Side-chain changes in a minibinder for an Asp23/Gls24 family protein

A tyrosine flanked by two isoleucines lies in a strand near the C-terminus of the target, an Asp23/Gls24 family envelope stress response protein from Metamycoplasma. An 86-residue minibinder against this protein was changed stepwise, and each mutant was compared with the template, the best design up to that point. All structures and outcomes below were computed, and no affinity was measured.

Target sequence: MNLENIKEIIISNIEMIAGIAGFRSITNDDDTKLDSRNIVIEESLEFPKILNVSIGLVLITNVSAKHIVEEIHQIITYELSKSEYVLGKLEIYIKGTK

Starting binder: QELLEVVMELLQDFLEAARNGGSVFVIMEEDDEENIIVVTFTPPSGGDTTEIIIYFYLDKDDEDLEKLKERLEKFDSKFVKIELKQ

The starting binder could not be placed reliably on the target. The first mutant carried E51Y in the binder's third strand, where Glu51 therefore had no assignable partner. The change seemed to leave predicted affinity intact. The binding mode remained uncertain with the aromatic side chain, and the template was kept.

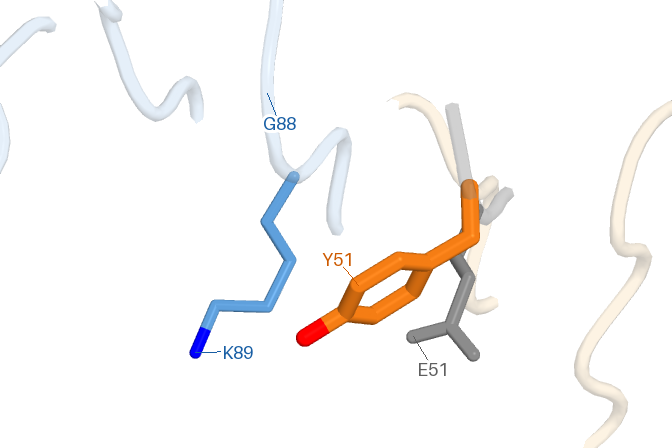
E51Y near target Gly88 and Lys89, with the old side chain in gray, the new one in orange and target residues in blue. In every panel, a dashed line is a polar contact in that particular model; the text follows the consensus of the predictions, so the two can differ.

E51H/F56Y changed the same position together with Phe56, another third-strand residue without a defined contact. Predicted affinity decreased relative to the template. This mutant also lacked a dependable placement, so no contact could explain the decline, and it was dropped.

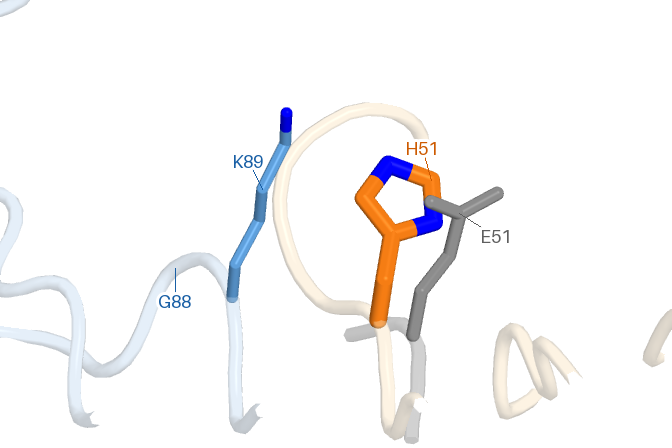
E51H near target Gly88 and Lys89.

E2Q/D13Q replaced two acidic residues of the binder's first helix, neither with known partners. The mutant likely ranked above the template as a binder, and took its place. A defined complex emerged, in which Gln13 lay against target Lys66 and Gln2 grazed target Thr61 and Thr97. Removing negative charge may have eased the approach to a target that is acidic overall, although the two changes were not separated.

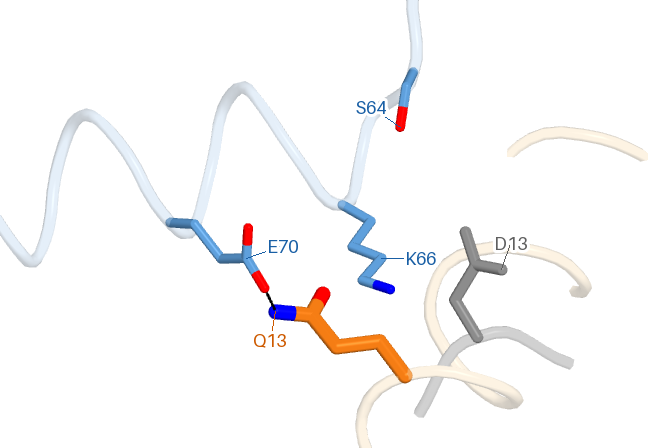
D13Q with target Ser64, Lys66 and Glu70.

V6F/E9Q altered the same helix. Val6 had made only glancing contact with target Leu59, Ala65 and Thr97, while Glu9 rested against target Ser64 and formed a hydrogen bond to it. Predicted binding improved, and both changes were carried forward. Phe6 nestled among target Leu59, Val63, Ala65 and Thr97, and Gln9 formed a hydrogen bond to the backbone of target Ala65. The ring probably filled a largely nonpolar space that valine was too short to occupy, but the gain could be credited only to the pair.

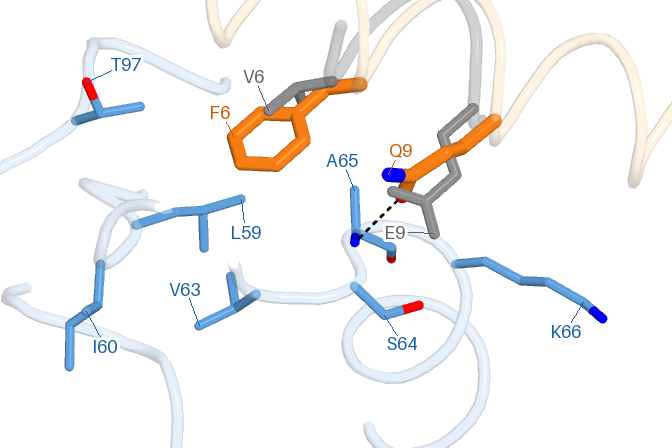
V6F/E9Q with target Leu59, Val63, Ser64, Ala65 and Thr97.

Q9K/T49S exchanged the glutamine bonded to target Ala65 and a binder loop threonine that only brushed target Leu87 and Gly88. The changes seemed to diminish predicted affinity greatly and were rejected. The binder no longer had a reliable position. Lysine lacks the amide of glutamine and would have brought positive charge near target Lys66, making it a likelier cause than the mild loop change.

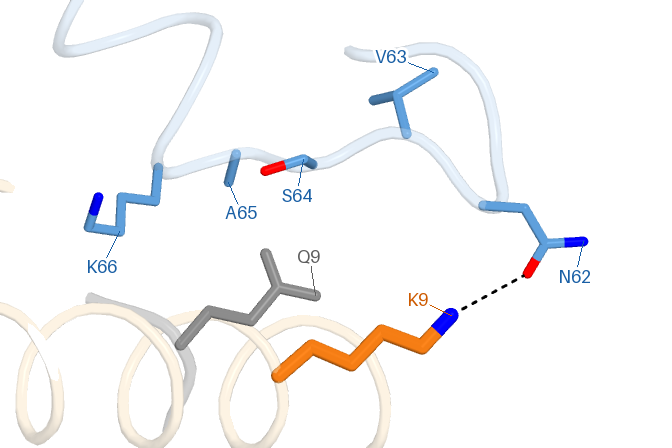
Q9K with target Ser64, Ala65 and Lys66.

F6L/F56M replaced two binder rings, that of Phe6 in the patch around target Leu59 and that of Phe56 against target Ile94. Computed affinity fell far below that of the template, which was retained. The arrangement of the complex again became uncertain. Both replacements were hydrophobic, suggesting that the size or flat shape of at least one ring mattered.

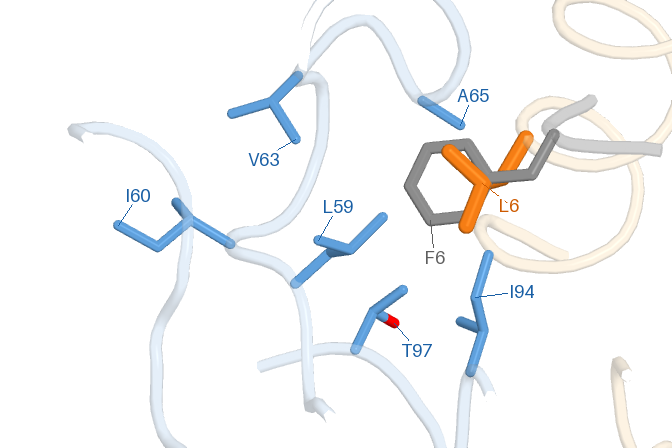
F6L with target Leu59, Val63, Ala65, Ile94 and Thr97.

In F41Y/I54V, Phe41 of the binder's second strand had no lasting contact with the target, whereas Ile54 of the third touched target Val69, Ile92 and Ile94. The mutant was predicted to outrank the template and replaced it. Tyr41 stayed clear of the interface. Val54 kept both isoleucines but no longer reached Val69, and binder Leu10 lost contact with target Ala65. The contacts did not explain the gain.

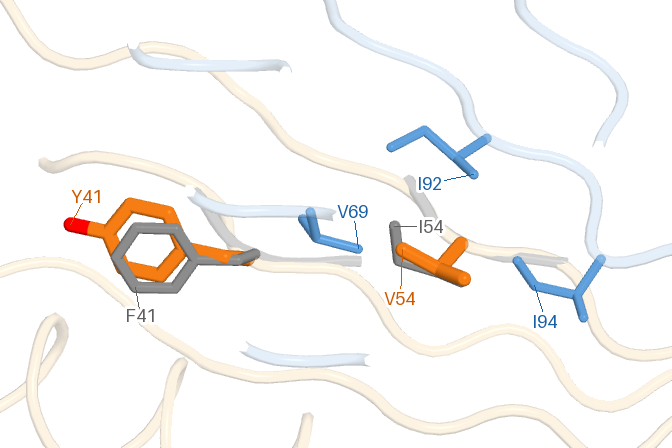
I54V/F41Y, shown with target Val69, Ile92 and Ile94.

Q9I/E51D changed the partner of target Ala65 along with Glu51, whose main chain was now hydrogen-bonded to those of target Gly88 and Leu90. Modelled binding worsened sharply, and the mutant was discarded. No trustworthy complex remained. Isoleucine cannot form a side-chain hydrogen bond, and aspartate is less suited to a strand than glutamate, so either change could have been responsible.

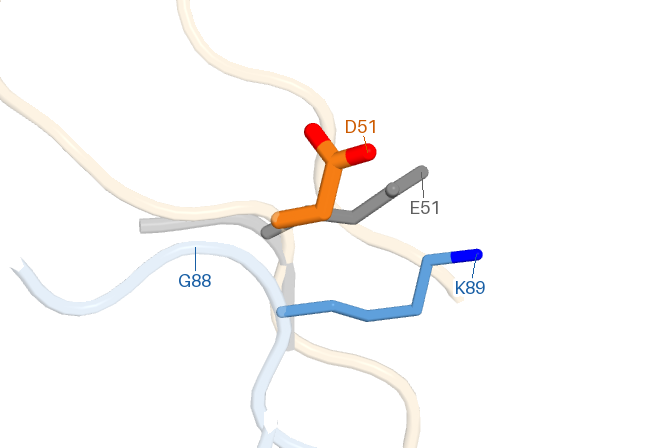
E51D near target Gly88 and Lys89.

L3M was a single change in the first helix, where Leu3 had no persistent contact with the target. It seemed to enhance predicted affinity and entered the template. Met3 lay against target Ile94 and Gly96. Its longer, unbranched side chain probably reached a surface left accessible by the glycine, and here the benefit could be assigned to one residue.

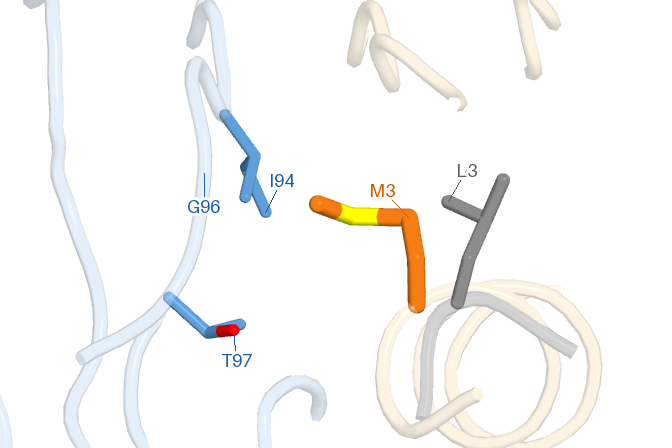
L3M with target Ile94, Gly96 and Thr97.

S45L replaced a binder loop serine that did not engage the target. Predicted affinity was maintained, and the template stood. Leu45 found no partner either, and although binder Ile52 lost contact with target Leu90, there was no evident cost. The added hydrophobic group presumably lay too far from the target to help.

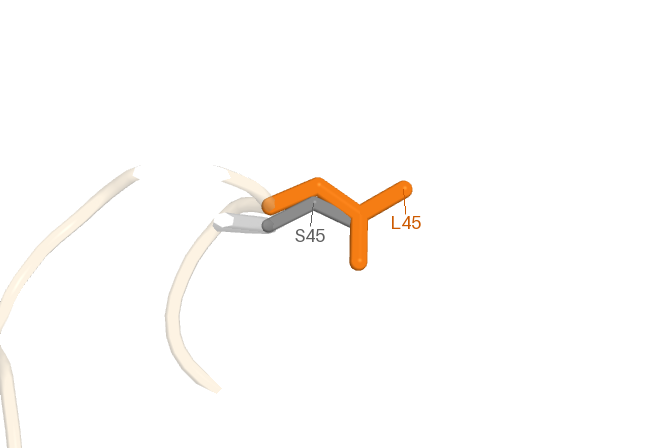
S45L, with no target residue close enough to be drawn.

E34K/T50A/S77G combined changes at second-strand Glu34 and loop Ser77, both without stable target contacts, with one at loop Thr50, which touched target Leu87 and formed a hydrogen bond to its backbone. This mutant likely ranked above the template as a binder, and all three changes were adopted. Ala50 still touched Leu87 without the hydrogen bond, while Lys34 and Gly77 remained off the interface. The bond thus appeared dispensable, but the contacts gave no reason for the improvement.

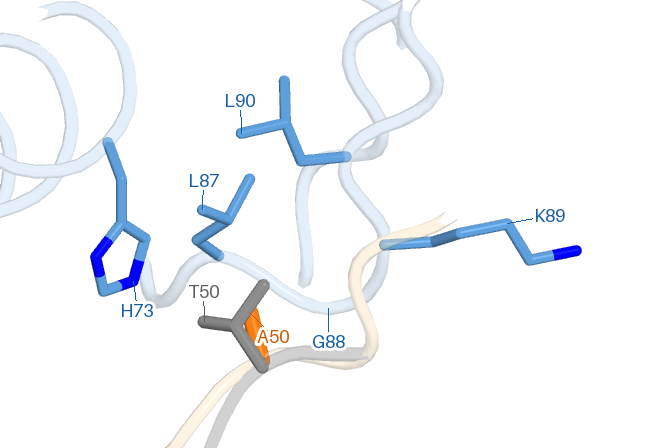
T50A with target His73, Leu87, Gly88 and Leu90.

Q2N/Y55E changed both the helix and the third strand. Gln2 had lain against target Thr61 and formed a hydrogen bond to the backbone of target Asn62. Tyr55 had touched target Glu91 and Tyr93, with a hydrogen bond to Glu91 and main-chain bonds to target Ile92 and Ile94. Predicted binding worsened, so the template was kept. The shorter Asn2 lost its contacts, and binder Phe6 lost target Val63. Glu55 preserved the main-chain bonds and the Tyr93 contact but sat close to the like charge of Glu91. Repulsion and a loosened helix were both plausible causes.

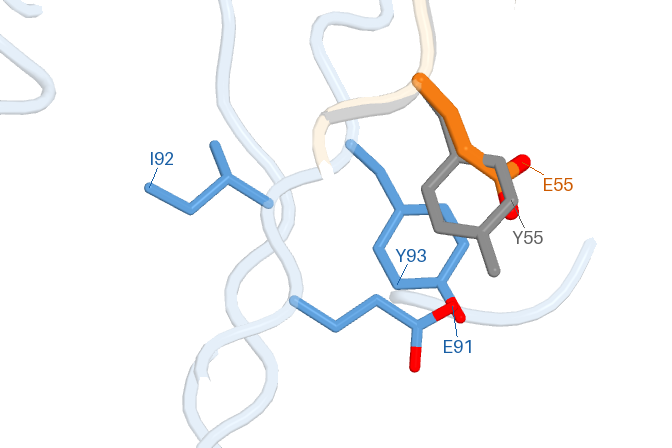
Y55E with target Glu91, Ile92 and Tyr93.

D48V/Y55L replaced the same tyrosine and a loop aspartate that skimmed target Val86. The pair seemed to leave predicted affinity intact and was not carried forward. Val48 made no lasting contact. Leu55 gave up target Glu91 but kept the Tyr93 contact and the main-chain bonds. Unless the two changes offset each other, the hydrogen bond to Glu91 contributed little, and an uncharged side chain against Tyr93 sufficed.

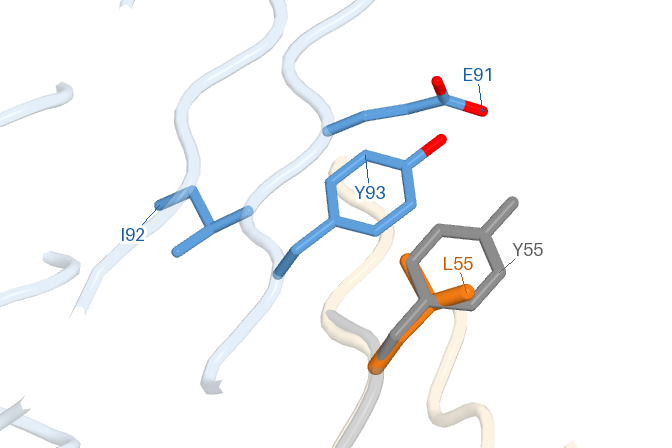
Y55L with target Glu91, Ile92 and Tyr93.

Q9Y/Y55W put larger side chains in place of Gln9, bonded to target Ala65, and Tyr55, beside target Glu91 and Tyr93. Computed affinity decreased relative to the template, which stayed. Trp55 reproduced the interactions of tyrosine, whereas Tyr9 lost the backbone bond and only grazed target Lys66. Binder Gln2 also lost its bond to target Asn62, and binder Val54 its contact with target Ile92. Position 9 was the likelier culprit, in keeping with the lysine and isoleucine mutants, though the bulk of tryptophan could not be excluded.

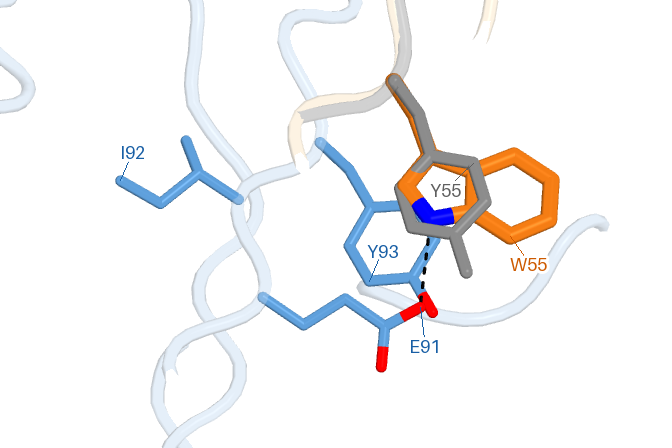
Y55W with target Glu91, Ile92 and Tyr93.

Q2R/L10V changed the helix residue engaging target Thr61 and Asn62, together with Leu10, which touched target Val69. The mutant was predicted to rank far below the template and was rejected. Arg2 had no stable partner, and Val10 touched target Ala65 instead of Val69. Binder Phe14 and Ile52 gained contacts with target Lys66 and Val69, respectively. However, binder Phe6 lost target Val63, binder Val54 lost target Ile92, and binder Tyr57 lost its main-chain bond to target Ile94. These scattered effects suggested that a poorly seated helix had also disturbed the strand pairing.

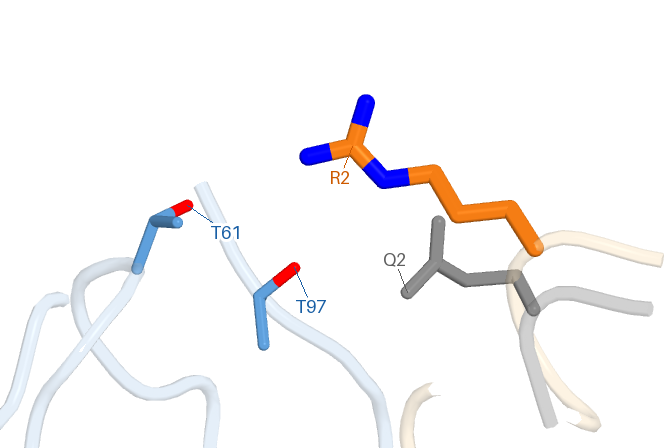
Q2R with target Thr61 and Thr97, the template being superposed on the mutant.

M3H/F6S put polar residues in place of Met3, against target Ile94 and Gly96, and Phe6, in the patch around target Leu59. Predicted binding worsened greatly, and the template was retained. Neither new residue held a contact, and the binder shifted. Binder Gln2 moved from target Asn62 to Gly96, and binder Gln13 formed hydrogen bonds to the backbone of target Ala65 and Lys66. Binder Leu10 lost target Val69, and binder Tyr57 its bond to target Ile94. The new polar bonds apparently could not make up for the hydrophobic anchoring of the helix.

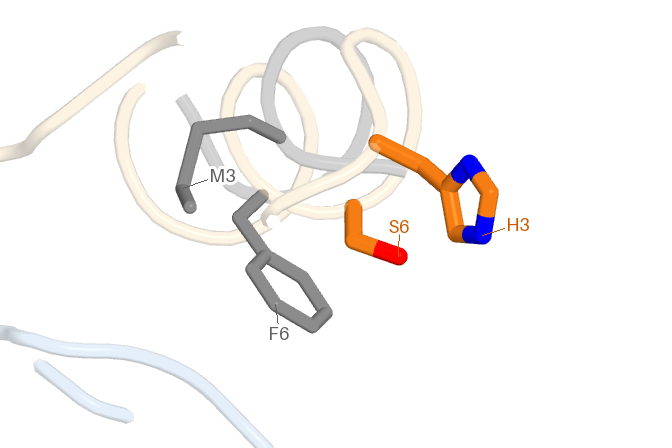
M3H/F6S with the template superposed on the mutant and no target residue close enough to be drawn.

The best design overall was therefore the template established by E34K/T50A/S77G, which differed from the start by E2Q/L3M/V6F/E9Q/D13Q/E34K/F41Y/T50A/I54V/S77G. It was predicted to bind far better than the starting binder, through a confidently modelled interface.

Final binder: QQMLEFVMQLLQQFLEAARNGGSVFVIMEEDDEKNIIVVTYTPPSGGDTAEIIVYFYLDKDDEDLEKLKERLEKFDGKFVKIELKQ

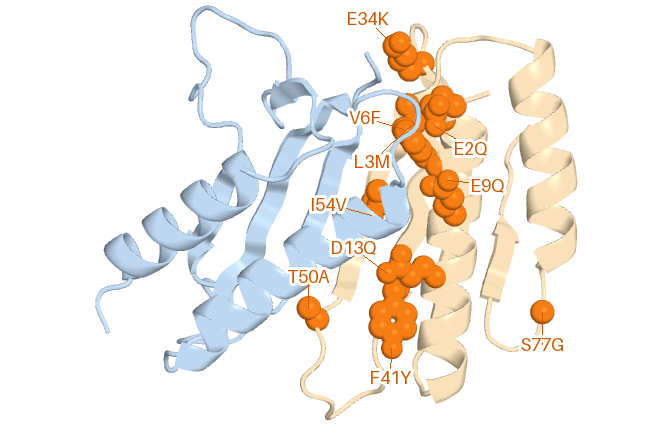
The final complex, with the target in pale blue, the binder in pale orange and side chains that differ from the start as orange spheres.

Taken together, the predictions favored a binder that pairs a strand with the target and sets a helix alongside. Binder residues 51, 53, 55 and 57 formed main-chain bonds with target Gly88, Leu90, Ile92 and Ile94. Hydrophobic side chains suited this strand, with Ile52 against target His73 and Leu90, Val54 against Ile92 and Ile94, and Phe56 against Ile94. On its other face, Ile53 met target Lys89 and Glu91, and Tyr57 met Tyr93 and Lys95. Position 55 appeared to accept tyrosine or leucine against target Tyr93.

In the helix, the predictions favored methionine at position 3 for target Ile94 and Gly96, phenylalanine at 6 for the Leu59 and Val63 patch, and leucine at 10 for Val69. Glutamine was preferred at positions 2 and 9, where it bonded to the target backbone, and at 13, beside target Lys66. The predictions argued against smaller or polar residues at the hydrophobic helix positions, against replacing Gln2 or Gln9, and against an acidic side chain next to target Glu91. Most of these preferences were inferred from combined changes, and only the predicted benefit of Met3 was seen in isolation.